User: The target is the Nitrosopumilus output domain-containing protein.

Target sequence: MSESYDEYRELVAVAVEHALLVMGKLEFHKIQSVLHERYGITTANSLDNPEYLKNILRDYFGNSYQDILDTIYQVIDDKKDVKVIKDFLYVMGT

Starting nanobody, numbered sequentially: QVQLVESGGGLVQPGRSLRLSCAASGYLFSYAYVAWYRQAPGKQRELVASILSDGSTDYADSVKGRFTISRDNGKNTVYLQMNSLKPEDTAVYYCNVLAGEYWGQGTQVTVSS

In silico complex, binder last:
Amino acid sequence: MSESYDEYRELVAVAVEHALLVMGKLEFHKIQSVLHERYGITTANSLDNPEYLKNILRDYFGNSYQDILDTIYQVIDDKKDVKVIKDFLYVMGT
Amino acid sequence: QVQLVESGGGLVQPGRSLRLSCAASGYLFSYAYVAWYRQAPGKQRELVASILSDGSTDYADSVKGRFTISRDNGKNTVYLQMNSLKPEDTAVYYCNVLAGEYWGQGTQVTVSS
Repeated sequence: MSESYDEYRELVAVAVEHALLVMGKLEFHKIQSVLHERYGITTANSLDNPEYLKNILRDYFGNSYQDILDTIYQVIDDKKDVKVIKDFLYVMGT
Repeated sequence: QVQLVESGGGLVQPGRSLRLSCAASGYLFSYAYVAWYRQAPGKQRELVASILSDGSTDYADSVKGRFTISRDNGKNTVYLQMNSLKPEDTAVYYCNVLAGEYWGQGTQVTVSS
């Protein structure tokens, strides 16, 4: 791979973390807690776990889920066409 | 790959100041939540200060009014200005990004007469 999978994992992790912190520090910490308690992961594992992440975020944020997704799209920007990131975003958006 | 390098630690007398730096590599530093932690011998690592991408900050009660965290996104660097240092501030200081995924090697701060 010309870019390592680790770089894409880092990008997606930062995008998710940023989107949650825009919602609030309490929301960010709550989501981290739920991810850990339910699945043993954190937002750093987002690229590998889009279904788990989507389920928690839709349950917690309801109608505001799209705002989180829009922020994730903004941070990812020109990498949205990279295959592994595109697959992640597809799961998140469906 | 994100790499973090802490610097600025040293031995100082009580009441003096130090400025720590956390230099990061990586193309998304400007969006990152960055935190300083410290760990004294025999104690758990504790959060000291944090800064969001928008510049908003938070501090542990033990350092409020004495420590200031700031960021320079143009240099991919976060700073911790530590004023009025006390012996209780003696610890290894670590910076951290991505919810604990990436840590630096740490920089030793020793406050002693």

Expert: Every structure and every gain, loss or lack of change described here is a computational estimate, not a measurement.

User: What happens with Glu101 to Gly in the binder's CDR3?

Expert: Glu101 rests against the target's Ala44. Predicted binding is weaker with glycine, and no reliable bound arrangement emerges. Losing that contact and loosening the backbone may both contribute. The starting design stays.

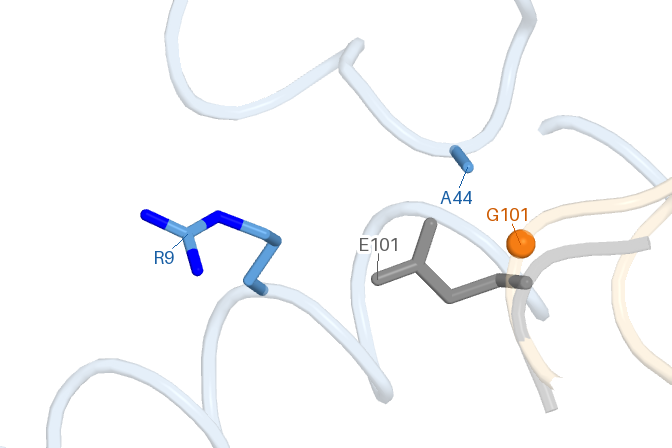
Glu101 to Gly near the target's Arg9 and Ala44, with the old side chain gray, the new one orange and target residues blue. Here and below, any dashes link polar atoms that lie close in one sampled model; only those that persist from model to model count as bonds in the text.

User: And Asp58 to Asn, in CDR2?

Expert: Asp58 only grazes the target's Lys25. The mutation is predicted to be harmful, leaving the binder's placement uncertain, and is dropped. Asparagine is similar in shape but neutral, so attraction to the lysine may matter even with little direct contact.

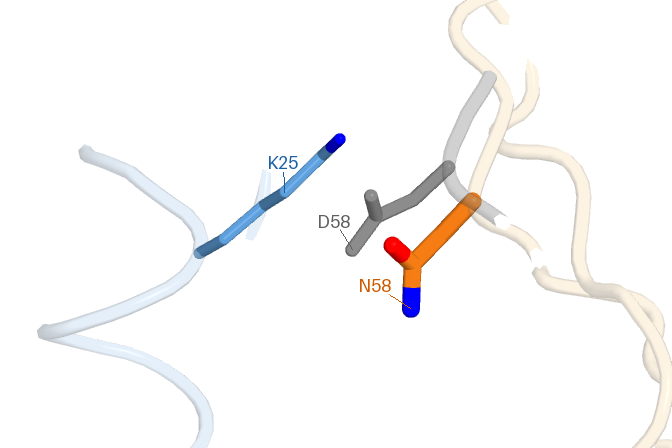
Asp58 to Asn, with the target's Lys25.

User: What about Leu52 to Glu, also in CDR2?

Expert: Leu52 lies against the target's Leu21. The modelled interface improves, making this the best design so far. Glu52 instead packs against the target's Lys25 and forms a salt bridge with it. A flexible polar side chain probably suits this charged neighbor better than leucine does.

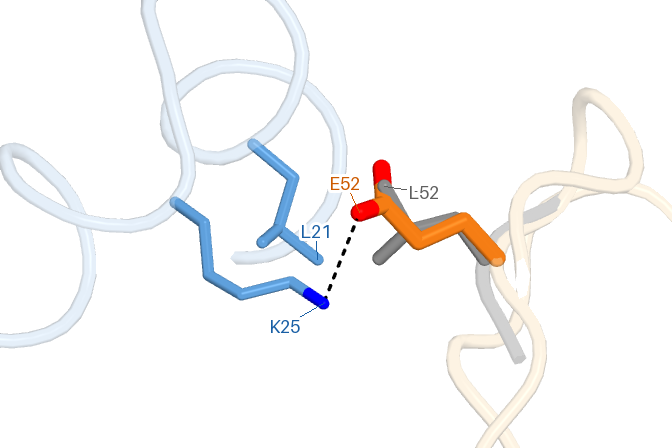
Leu52 to Glu, with the target's Leu21 and Lys25.

User: Keeping Glu52, what does Ser56 to Asp do?

Expert: Ser56, in CDR2, has no consistent contact with the target. Aspartate is predicted to strengthen binding and is kept. It forms another salt bridge to the target's Lys25, which likely puts an idle position to use.

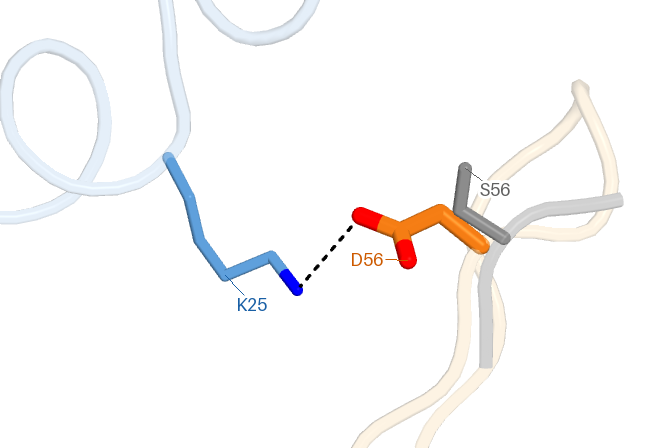
Ser56 to Asp, with the target's Lys25.

User: How does Tyr33 to Gly fare in CDR1?

Expert: Tyr33 packs against the target's Glu17, Leu21 and Phe28, and makes a backbone hydrogen bond to Glu17. Predicted binding is much weaker, so tyrosine stays. The model cannot place this design with confidence, probably because glycine removes a ring that spans several target side chains.

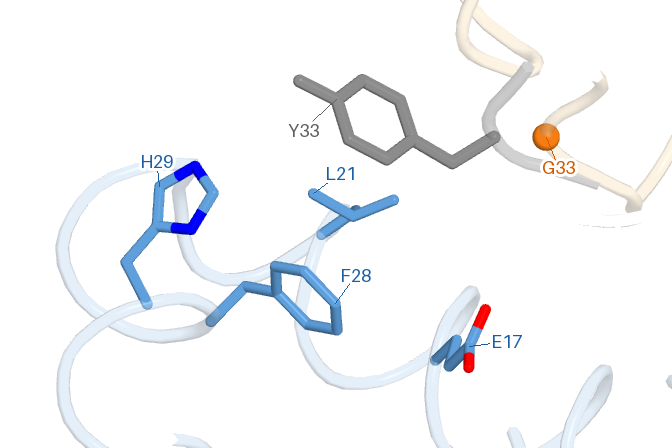
Tyr33 to Gly, with the target's Glu17, Leu21, Phe28 and His29.

User: And Leu98 to Tyr in CDR3?

Expert: Leu98 sits on the target's Ala13 and Val14. The modelled interface deteriorates sharply, and the mutation is discarded. There is no dependable complex to inspect, but tyrosine may be too bulky for this small nonpolar patch on the helix.

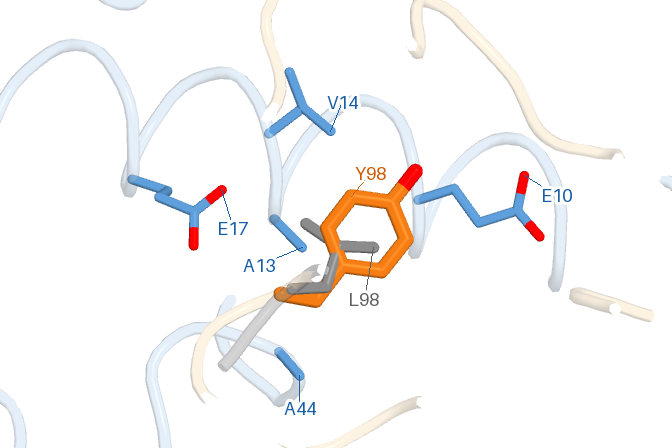
Leu98 to Tyr, with the target's Glu10, Ala13, Val14, Glu17 and Ala44.

User: What does Ala32 to Leu do in CDR1?

Expert: Ala32 brushes the target's Val14 and Glu17. Leucine is predicted to be helpful and joins the best design so far. It only skims Val14, while the binder's Gln1 replaces its Val2 in packing against the target's Glu10. These contacts do not explain the gain, though leucine might help shape the loop.

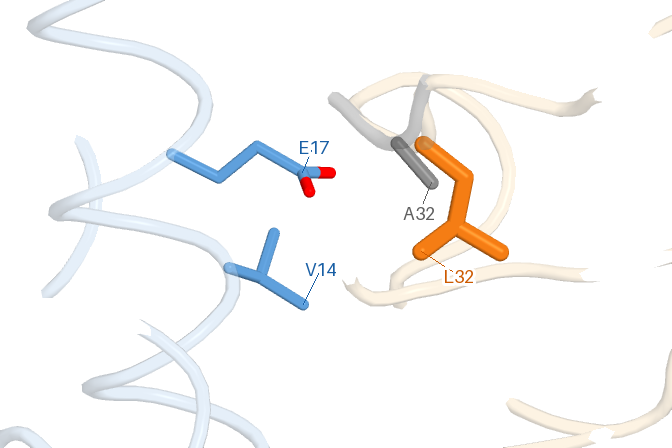
Ala32 to Leu, with the target's Val14 and Glu17.

User: Suppose Leu32 to Phe and Tyr33 to His come together?

Expert: Leu32 has just its light contact with the target's Val14, while Tyr33 covers the target's Glu17, Leu21 and Phe28. The pair is predicted to weaken binding greatly, and neither is kept. Phe32 packs on Val14 and the binder's Val2 returns to the target's Glu10, but His33 retains only Leu21. The smaller ring's lost coverage is a plausible cause, although the two mutations cannot be separated.

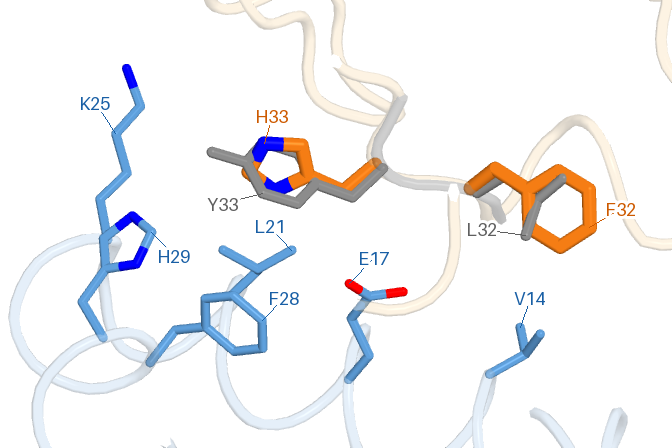
Leu32 to Phe and Tyr33 to His, with the target's Val14, Glu17, Leu21, Lys25, Phe28 and His29.

User: What about Leu98 to Gly?

Expert: Leu98 still covers the target's Ala13 and Val14. Predicted binding is far weaker, with no trustworthy docking, so leucine remains. Since tyrosine also fares badly, this spot seems to need a medium-sized hydrophobic side chain that fills it without crowding.

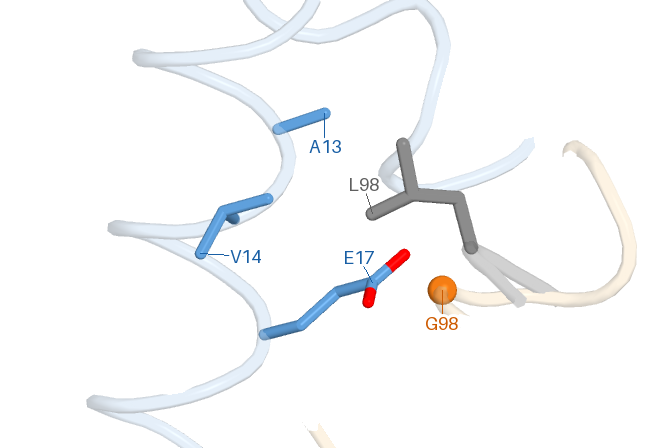
Leu98 to Gly, with the target's Ala13, Val14 and Glu17.

User: And Glu52 to Gln?

Expert: Glu52 packs against the target's Lys25 and pairs with its charge. The mutation is predicted to be harmless but brings no gain, so glutamate stays. Gln52 keeps the packing without the salt bridge. Shape and polarity may count for more than charge here, at least with the binder's Asp56 also near the lysine.

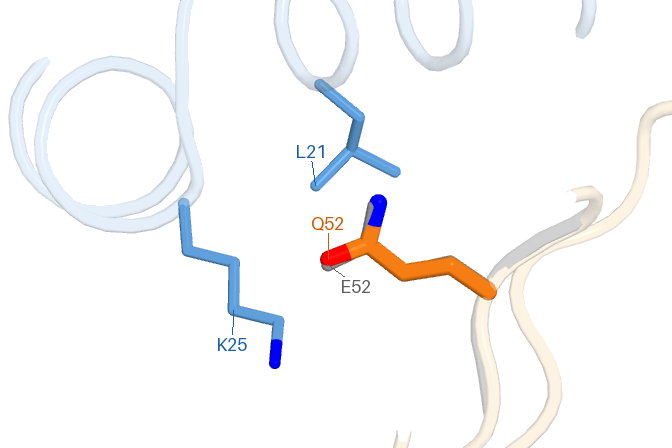
Glu52 to Gln, with the target's Leu21 and Lys25.

User: How does Thr57 to Arg turn out in CDR2?

Expert: Thr57 makes marginal contact with the target's Lys25. Predicted binding is essentially unchanged, and the mutation is not adopted. Arg57 is just as peripheral, though the binder's Tyr33 stops packing on the target's Glu17. The position probably lies too far out for a positive charge to matter much.

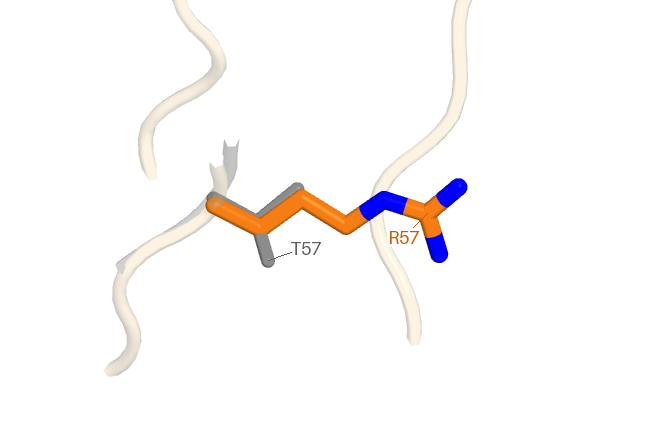
Thr57 to Arg, with no target residue near enough to be drawn.

User: What if the binder takes both Leu28 to Phe and Thr57 to Ala?

Expert: Leu28, in CDR1, packs against the target's Leu11 and Val14, and Thr57 grazes its Lys25. The modelled interface improves, and both mutations carry forward. The new phenylalanine keeps leucine's contacts and adds the target's Glu10, while Ala57 makes no lasting contact. The binder's Tyr27 gains packing on Leu11, and its Val2 takes over from Gln1 at Glu10. Broader coverage by the ring is a plausible reason, but neither mutation is tested alone.

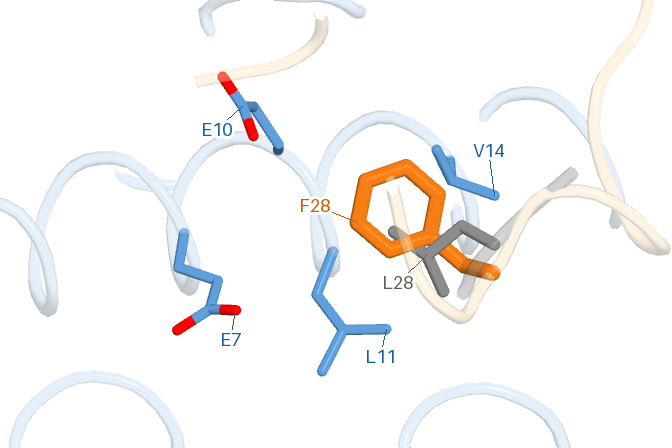
Leu28 to Phe in the binder, with the target's Glu7, Glu10, Leu11 and Val14.

User: What happens with Glu52 to Tyr?

Expert: Glu52 has its packing and salt bridge with the target's Lys25. Tyrosine is predicted to be harmful and is set aside. It packs on the target's Leu21 and Lys25 and hydrogen-bonds to His29, while the binder's Tyr33 and Ala99 gain contacts with His29 and Thr42, respectively. However, the binder's Tyr27, Phe28 and Tyr33 lose their packing on the target's Leu11, Glu10 and Glu17, in that order. Glutamine is tolerated without a salt bridge, so the likelier problem is a bulky ring shifting CDR1.

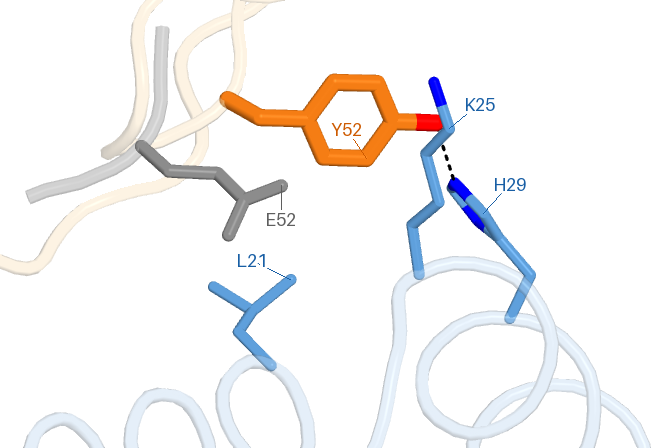
Glu52 to Tyr, with the target's Leu21, Lys25 and His29.

User: And Ser53 to Tyr, next along CDR2?

Expert: Ser53 hydrogen-bonds to the target's His18. Predicted binding is weaker, so serine stays. Tyr53 lies against the target's His18, Leu21 and Val22 but lacks that bond. The added packing apparently does not make up for a small, well-placed hydroxyl.

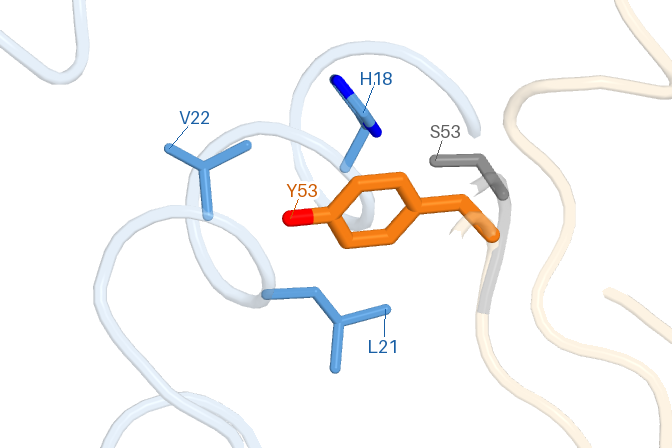
Ser53 to Tyr, with the target's His18, Leu21 and Val22.

User: What about the binder's Phe28 to Asn?

Expert: This ring covers the target's Glu10, Leu11 and Val14. The modelled interface deteriorates, and phenylalanine is retained. Asn28 hardly reaches Leu11 and Val14, although the binder's Tyr27 gains a hydrogen bond to the backbone of the target's Glu7. A short polar side chain is probably a poor cover for this hydrophobic patch.

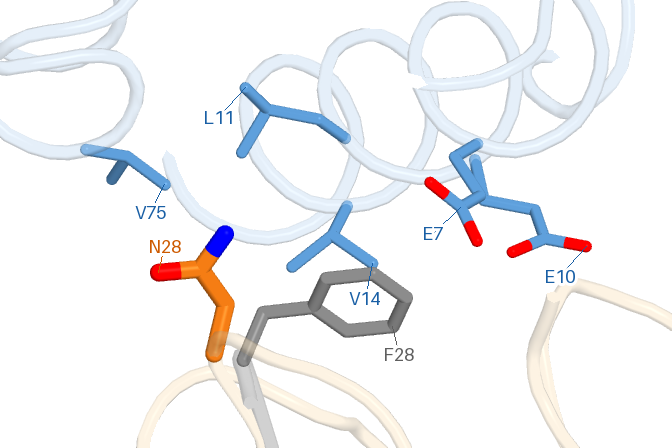
Phe28 to Asn in the binder, with the target's Glu7, Glu10, Leu11, Val14 and Val75.

User: How does Tyr31 to Gln do in CDR1?

Expert: Tyr31 packs against the target's Val14, His18 and Val75. Glutamine is predicted to weaken binding substantially and is not kept. It makes only faint contact with the two valines, and the binder's Val2 and Tyr27 lose their packing on the target's Glu10 and Leu11. The broad ring likely anchors this stretch of the interface.

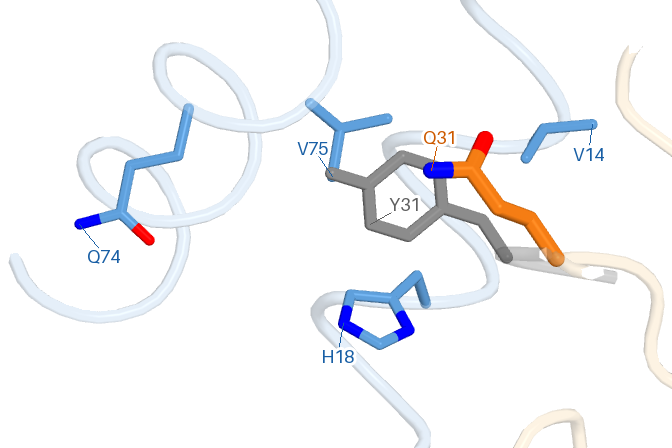
Tyr31 to Gln, with the target's Val14, His18, Gln74 and Val75.

User: And Tyr27 to Ile, in the same loop?

Expert: Tyr27 rests on the target's Glu7 and Leu11. Predicted binding is stronger, and isoleucine is kept. Ile27 packs on the target's Val14 instead. The binder's Phe28 trades the target's Glu10 and Val14 for Val75, its Glu52 gains packing on Leu21, and its Val2 loses a backbone hydrogen bond to Glu10. The compact side chain may let CDR1 settle more snugly onto the hydrophobic surface.

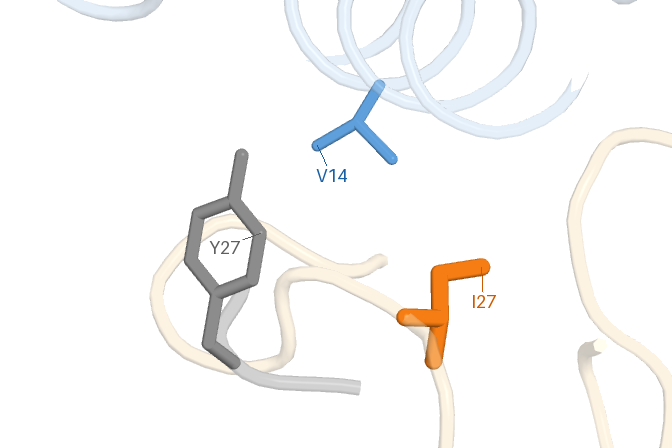
Tyr27 to Ile near the target's Val14, with the old binder superimposed on the new pose.

User: Which design is best overall?

Expert: The one just described, which combines Tyr27 to Ile, Leu28 to Phe, Ala32 to Leu, Leu52 to Glu, Ser56 to Asp and Thr57 to Ala. Its predicted binding is much stronger than the starting design's, and its interface is modelled with confidence.

Final sequence: QVQLVESGGGLVQPGRSLRLSCAASGIFFSYLYVAWYRQAPGKQRELVASIESDGDADYADSVKGRFTISRDNGKNTVYLQMNSLKPEDTAVYYCNVLAGEYWGQGTQVTVSS

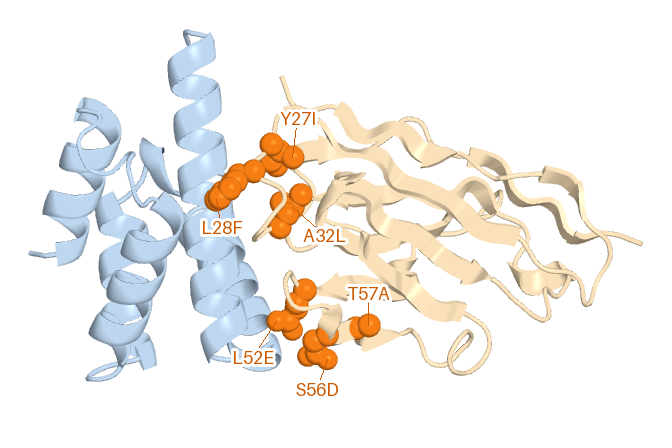
The whole final complex, with the target pale blue, the binder pale orange and side chains that differ from the start as orange spheres.

User: What does this target want from a binder?

Expert: The predictions favor hydrophobic cover along the target's helical face. The binder's Ile27 sits on Val14, its Phe28 on Leu11 and Val75, and its medium-sized Leu98 on Ala13 and Val14. Large aromatic rings suit binder positions 31 and 33, where Tyr31 meets the target's His18 and Val75, and Tyr33 its Glu17, Leu21 and Phe28.

They also favor acidic residues around the target's Lys25. The binder's Glu52, Asp56 and Asp58 all form salt bridges with it in the final model, though glutamine does about as well at 52. The binder's Glu101 is worth keeping, as it pairs with the target's Arg9 and rests on Ala44. Leucine is preferred to alanine at binder position 32 for unclear reasons, and 57 appears tolerant.

In the binder, the predictions argue against glycine at 33, 98 or 101, smaller polar replacements for the rings at 28 and 31, asparagine at 58, and tyrosine at 52, 53 or 98.